The target is trafficking protein particle complex subunit 2-like protein: MAVCIAVIAKENYPLYIRCSANVEDELKFHFTVHTSLDVVEEKISSTGKTSTARAPDMREFYLGQLYPSEDYRIYGYVTNTKVKFVMVVEASNTQIRDNDVRSMFRRLHNAYTSVVCNPFYILGSNISSKAFEKVVAGMIVDEQKKELFT

The starting design is a 75-residue minibinder: NMLRRLYDSLQFLLYSMEIKRNREIDEAADAAGDAGLDPDAVAASAEGRRRIVNQGHERGLERLDRFYRRLAAAQ

Here is the predicted structure of the unmutated complex.
Amino acid sequence: MAVCIAVIAKENYPLYIRCSANVEDELKFHFTVHTSLDVVEEKISSTGKTSTARAPDMREFYLGQLYPSEDYRIYGYVTNTKVKFVMVVEASNTQIRDNDVRSMFRRLHNAYTSVVCNPFYILGSNISSKAFEKVVAGMIVDEQKKELFT
Amino acid sequence: NMLRRLYDSLQFLLYSMEIKRNREIDEAADAAGDAGLDPDAVAASAEGRRRIVNQGHERGLERLDRFYRRLAAAQ
């Protein structure tokens, strides 16, 4: 599964970020997520999400792999409200394919939608929902490993 | 501008660290509840720790902004 999952406001500050418990250098993933946002903005501009769609919101949300890295694969996704999702997968993880990442983003988007539909949630604030945390934990490598061993 | 890029990166890091610290507080509160500790005491302790984290975060943003303004003025 993923080693890092982030939800980023359209203003490019984090609403949520979680890395695997076995990741010793979480600052590296925070930096990686931040630098990936430049590529997200570039892909939004260059994929025709604003210029060639038949309807304003018919754009594909999934951006695919954002840029190559020796140790990681970094994937992007953007909603119609310009909230961005970033997922980081180890490059050596051959069991995670493009369709698997698409499914993970779809699950994350559904969980995010539930958060923003709560009338007590303040838009643009940090995500602190336990239900959202559970969905993310199911997609982070270490949380699944812990369940297998117990 | 290199100075601005550094500022943006450090600001993002401060926000990310706040999110992580608040999650750790929530997880500790859940573990204490699962261990059978008094729920009112657990909630009060978690709220106090969240307040400290949030105050530290706001002070960190203020210090970063002041540092940035001082360096920008020197150029």

The site spans a target helix carrying Glu26, Leu27, His30 and His34, a loop and strand running from Tyr13 to Arg18, and a polar patch around Asn126, Lys130 and Glu133. The binder lays its first helix across this surface. All structures and binding effects here are computed predictions, not measurements. Each variant is compared with its parent, the best design so far.

## R23D

Binder Arg23 forms a salt bridge with target Glu133, hydrogen-bonds to the backbone of Ile17 and rests against Arg18. Would R23D be expected to hurt the binder's grip?

Result: Yes, predicted binding weakens sharply. The variant has no reliable placement on the target. Aspartate is probably too short to reach the backbone, and its charge would repel Glu133.

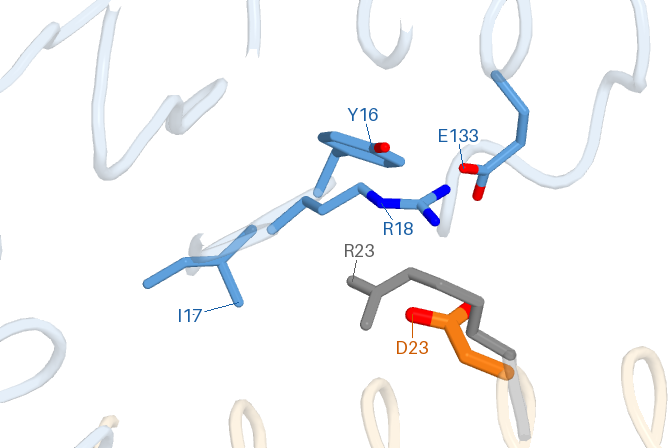
R23D laid onto the parent's pose, with the old side chain gray, the new one orange, and target Tyr16, Ile17, Arg18 and Glu133 blue. Only one of the repeated predictions is pictured each time, with dashes for its possible hydrogen bonds; only those that persist from model to model count as bonds in the text.

## S16Y

Binder Ser16 sits against target His30. Is the S16Y variant predicted to be a stronger binder?

Result: No, it is modelled as weaker. The tyrosine reaches target Ile17, His30 and the backbone of Glu26, but binder Leu13 and Ile19 lose contacts even as Phe12 gains some. The bulky ring may shift how the helix sits.

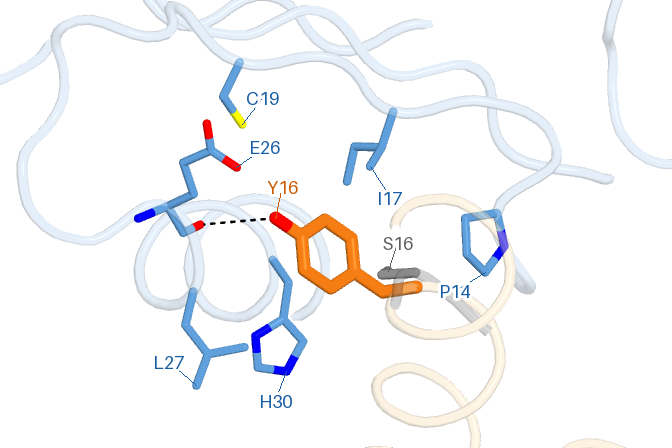
S16Y among target Ile17, Glu26, Leu27 and His30.

## S45I

Ser45, on the binder's second helix, has no lasting contact with the target. If S45I were made, would you expect a stronger or weaker binder?

Result: Stronger, by prediction, and S45I is carried forward. Isoleucine also stays clear of the target, so the contacts do not explain the gain.

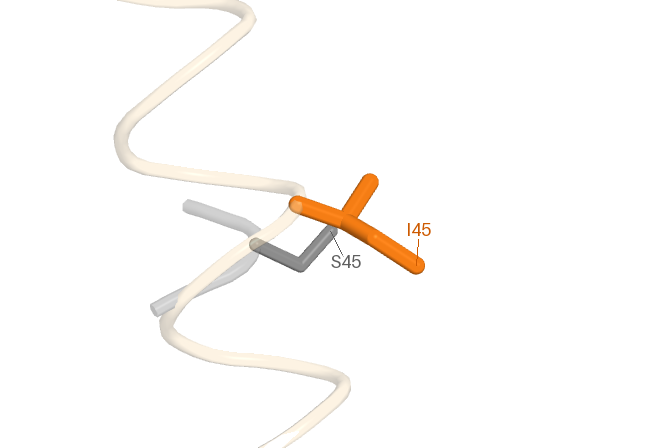
S45I, with no target residue close enough to show.

## E18Q

Binder Glu18 hydrogen-bonds to target Asn126. Would E18Q be predicted to mature affinity?

Result: No, it severely erodes computed affinity. Glutamine keeps the hydrogen bond, while binder Met17 loses touch with target Leu27. That modest difference does not readily account for so large a drop.

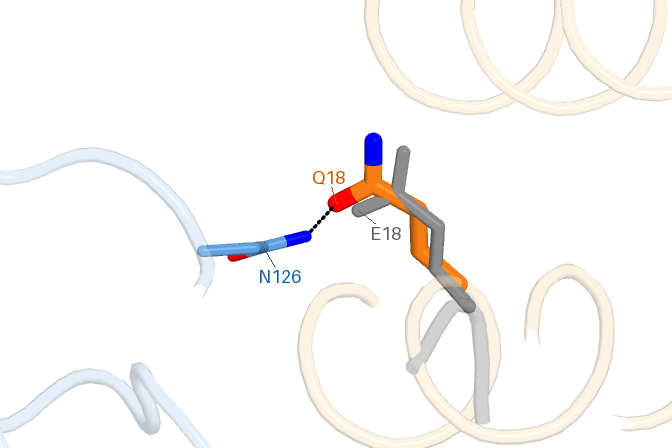
E18Q beside target Asn126.

## D8H

Binder Asp8 only grazes target His34. Is D8H a predicted gain-of-affinity substitution?

Result: No, it greatly reduces modelled affinity. Histidine makes the same glancing contact, leaving the cause unclear.

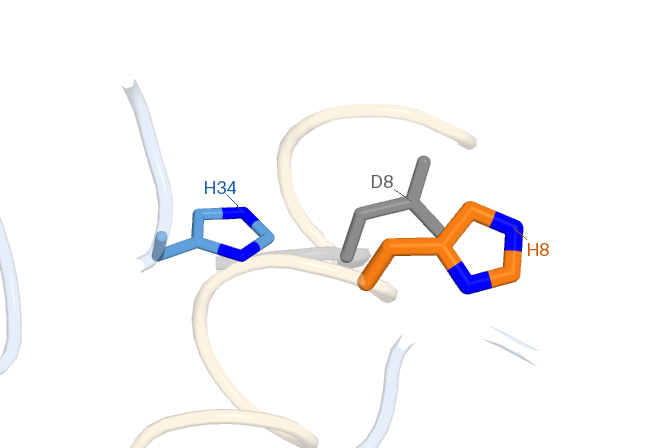
D8H near target His34.

## S9F and S16A

Binder Ser9 hydrogen-bonds to target His34, and binder Ser16 to target His30. Would S9F with S16A hurt the modelled grip?

Result: No, predicted binding improves, and both changes join the parent. Phe9 lies against target Phe31 and His34, while Ala16 brushes Pro14, Ile17 and His30. Binder Lys20 gains a salt bridge to target Glu26, and binder Phe12 and Leu13 add packing. An aromatic ring plausibly suits its aromatic neighbours, and alanine favors a helix while taking little room, but neither change can be credited alone.

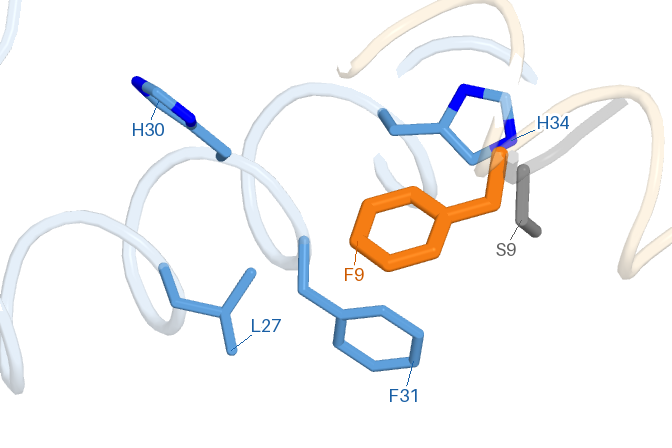
S9F with target Leu27, His30, Phe31 and His34.

## K20E and A35D

Binder Lys20 now pairs with target Glu26, while binder Ala35 lies outside the interface. Is the variant with K20E and A35D expected to bind more strongly?

Result: No, it is predicted to be far weaker, and no dependable bound arrangement emerges. Repulsion between the new glutamate and Glu26 is a likely cause, though A35D may contribute.

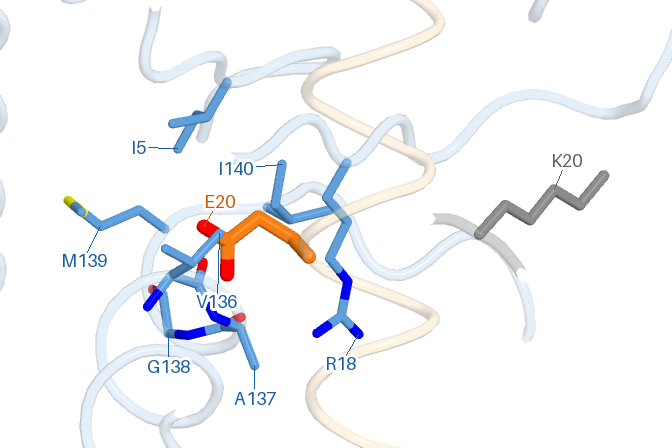
K20E laid onto the parent's pose, with target residues including Ile5, Arg18 and Val136.

## F9S, A16M and R23Y

Binder Phe9 meets target Phe31 and His34, binder Ala16 skims the surface near His30, and binder Arg23 engages Ile17, Arg18 and Glu133. If F9S, A16M and R23Y were made together, would you expect stronger or weaker binding?

Result: Much weaker in the prediction, with the binder's position uncertain. Losing an aromatic contact, crowding position 16 and removing a salt bridge could each play a part.

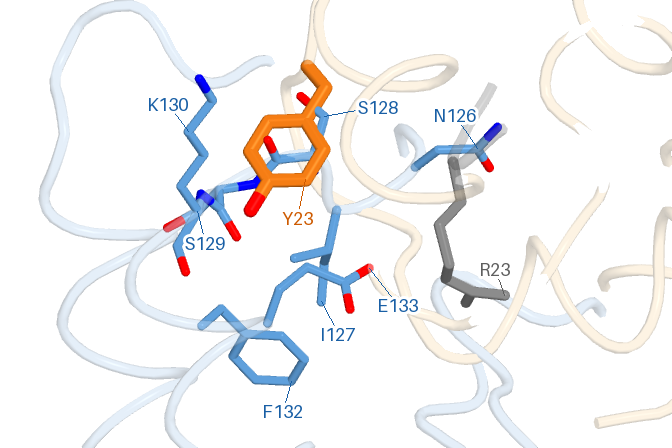
R23Y laid onto the parent's pose, near target Asn126, Lys130 and Glu133.

## A16K

Binder Ala16 lightly contacts target Pro14, Ile17 and His30. Would A16K count as an affinity-maturing change in the model?

Result: No, predicted affinity falls steeply. The variant cannot be placed with confidence, probably because a long, charged side chain fits poorly in this tight space.

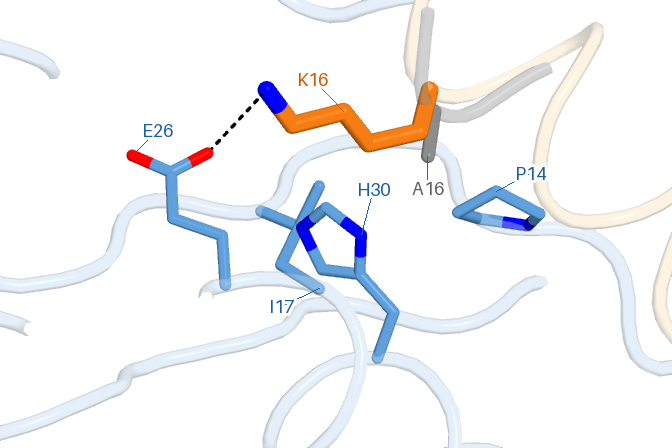
A16K with target Pro14, Ile17, Glu26 and His30.

## K20M

Binder Lys20 leans on target Glu26 and complements its charge. Is K20M expected to bring a gain in affinity?

Result: No, it reduces predicted affinity. Methionine settles against target His30 instead, and binder Phe12 loses target Ile17. The new packing apparently does not repay the lost salt bridge.

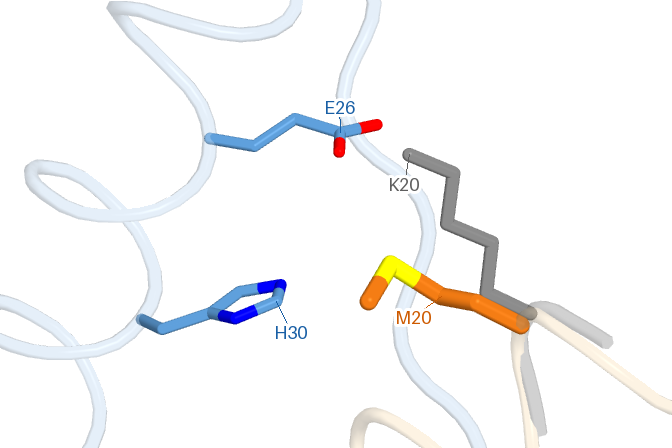
K20M beside target Glu26 and His30.

## A16L and I19V

Binder Ala16 just reaches target Pro14, Ile17 and His30, while binder Ile19 nestles among target Pro14, Leu15, Tyr16 and Asn126. Would A16L with I19V hurt the predicted grip?

Result: Yes, modelled binding is far weaker. Leucine presses on the residues alanine only brushes, valine misses target Tyr16, and binder Phe12 loses target Ile17, His30 and Val33. Leucine may prop the helix away from the surface, though the two changes cannot be separated.

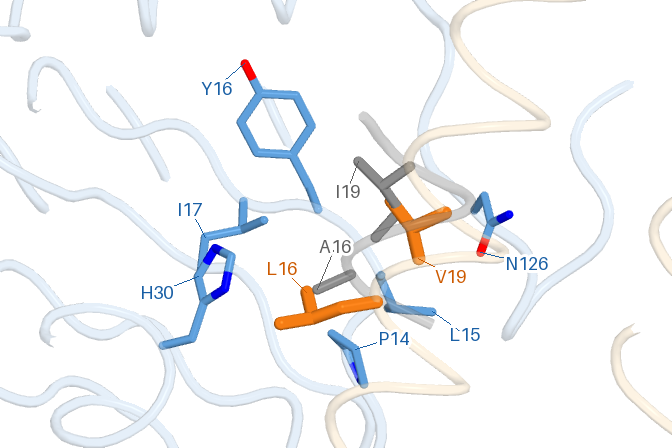
A16L and I19V with target Pro14, Tyr16, His30 and Asn126.

## F67L

Phe67, on the binder's second helix, makes no consistent target contact. Is the F67L variant a stronger binder in the model?

Result: No, it is predicted to bind about as well, and the parent stays. Leucine is likewise off the interface, which may be why little changes.

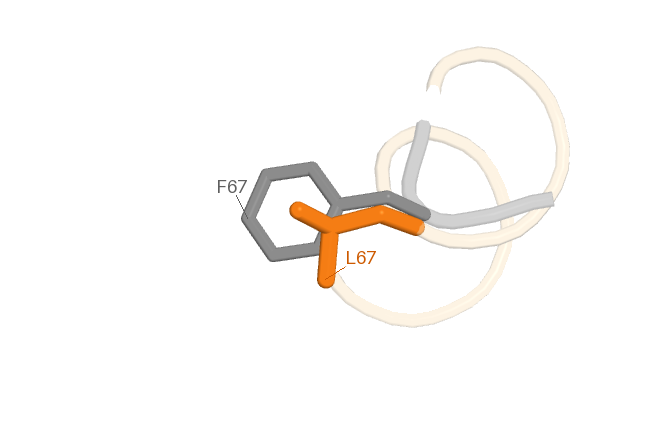
F67L, with no target residue nearby.

## Q11R, E18Q and F67L

Binder Glu18 hydrogen-bonds to target Asn126, while binder Gln11 and Phe67 have no regular target partners. If Q11R, E18Q and F67L were combined, would you predict a stronger or weaker binder?

Result: Stronger, as computed, and all three are kept. Gln18 retains the bond, Arg11 and Leu67 remain without target partners, and binder Ala16 sits more firmly on target His30. In earlier variants, E18Q alone fares badly and F67L alone is neutral, so Q11R or the changed background may matter. The contacts do not settle which.

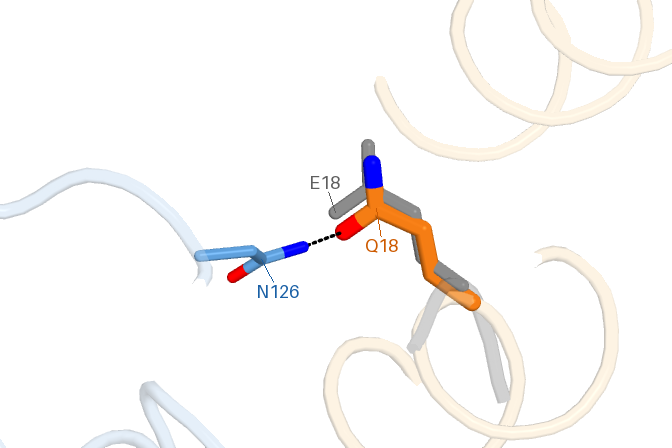
E18Q next to target Asn126.

## R23T

Binder Arg23 still links to target Glu133 and the Ile17 backbone, alongside the like-charged Arg18. Would R23T be expected to mature affinity?

Result: No, it erodes predicted affinity. Threonine scarcely reaches Glu133 and loses the other contacts. Any relief from repulsion by Arg18 seems too small to compensate.

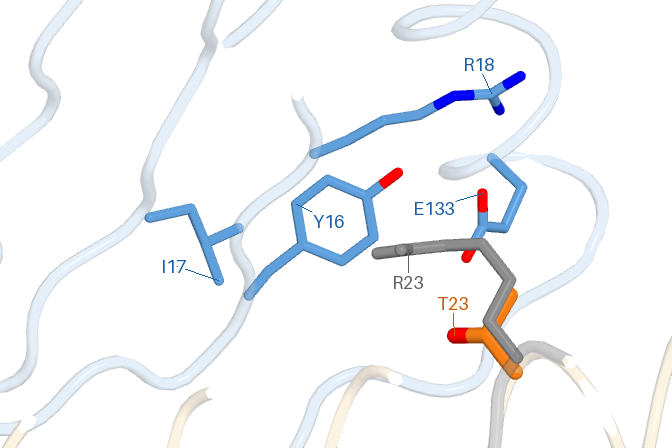
R23T with target Tyr16, Ile17, Arg18 and Glu133.

## D26N, G33V and H57F

None of binder Asp26, Gly33 and His57 touches the target consistently. Do D26N, G33V and H57F together give a predicted gain in affinity?

Result: No, computed affinity is essentially unchanged, so the parent stays. Asn26 grazes target Ser128, and binder Arg5 gains a salt bridge with target Asp38. These contacts may be too peripheral to matter much.

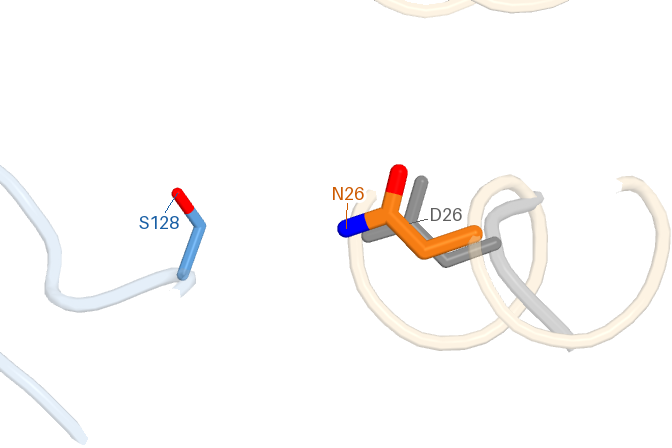
D26N near target Ser128.

## Q18N, I19N and K20A

Binder Gln18 bonds to target Asn126, binder Ile19 fits between that residue and target Pro14, Leu15 and Tyr16, and binder Lys20 pairs with target Glu26. Would Q18N, I19N and K20A hurt the computed grip?

Result: Yes, predicted binding weakens. Asn19 hydrogen-bonds to target Asn126 and the backbones of Leu15 and Ile17, but Asn18 and Ala20 drop out of contact. The new bonds probably fail to offset the lost nonpolar packing and salt bridge.

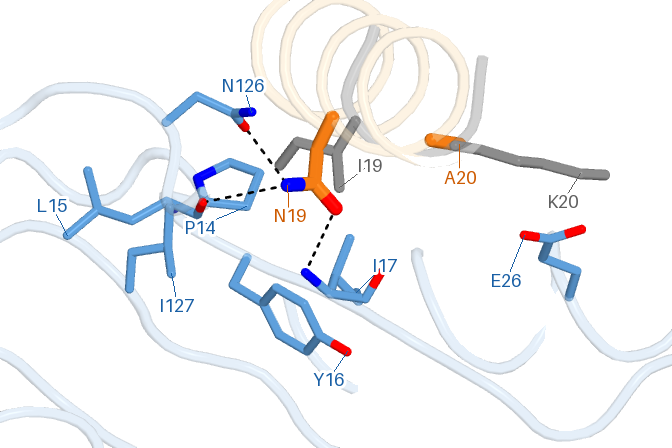
I19N and K20A with target Leu15, Ile17, Glu26 and Asn126.

## What this target wants

The best design carries S9F, Q11R, S16A, E18Q, S45I and F67L. Its interface is confidently modelled, and it is predicted to bind far better than the start.

Its sequence is: NMLRRLYDFLRFLLYAMQIKRNREIDEAADAAGDAGLDPDAVAAIAEGRRRIVNQGHERGLERLDRLYRRLAAAQ

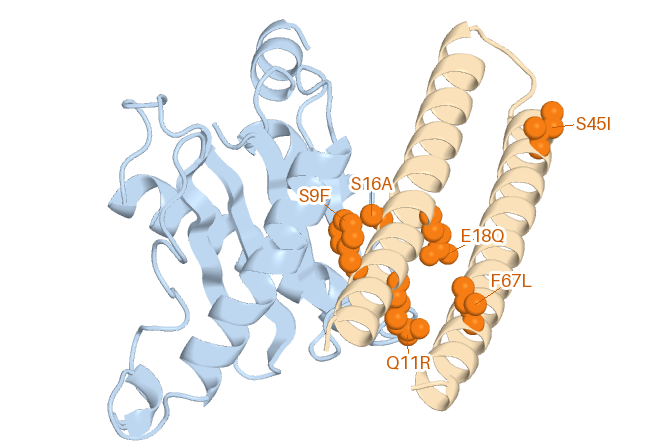
The final complex, with the target pale blue, the binder pale orange and side chains that differ from the start as orange spheres.

The predictions favor a helix with a nonpolar contact face. Binder Phe9, Phe12 and Leu13 cover the target helix from Leu27 to His34, while binder Tyr15 and Ile19 cover the region around target Pro14. In the middle, binder position 16 does best small, as alanine: every variant with a bulky residue there fares worse.

Beside this face, the predictions favor long, positive side chains, with binder Lys20 facing target Glu26 and binder Arg23 reaching target Glu133 and the Ile17 backbone. Neutral replacements made alone lower predicted binding, and variants with an acid at either position lower it greatly. Binder Asp30 adds a salt bridge to target Lys130, though no variant tests it.

Binder position 18 reaches target Asn126 as either glutamate or glutamine, with the preference apparently depending on the rest of the sequence. Even positions with little or no contact deserve care, since the predictions favor isoleucine at binder position 45 and disfavor histidine at position 8.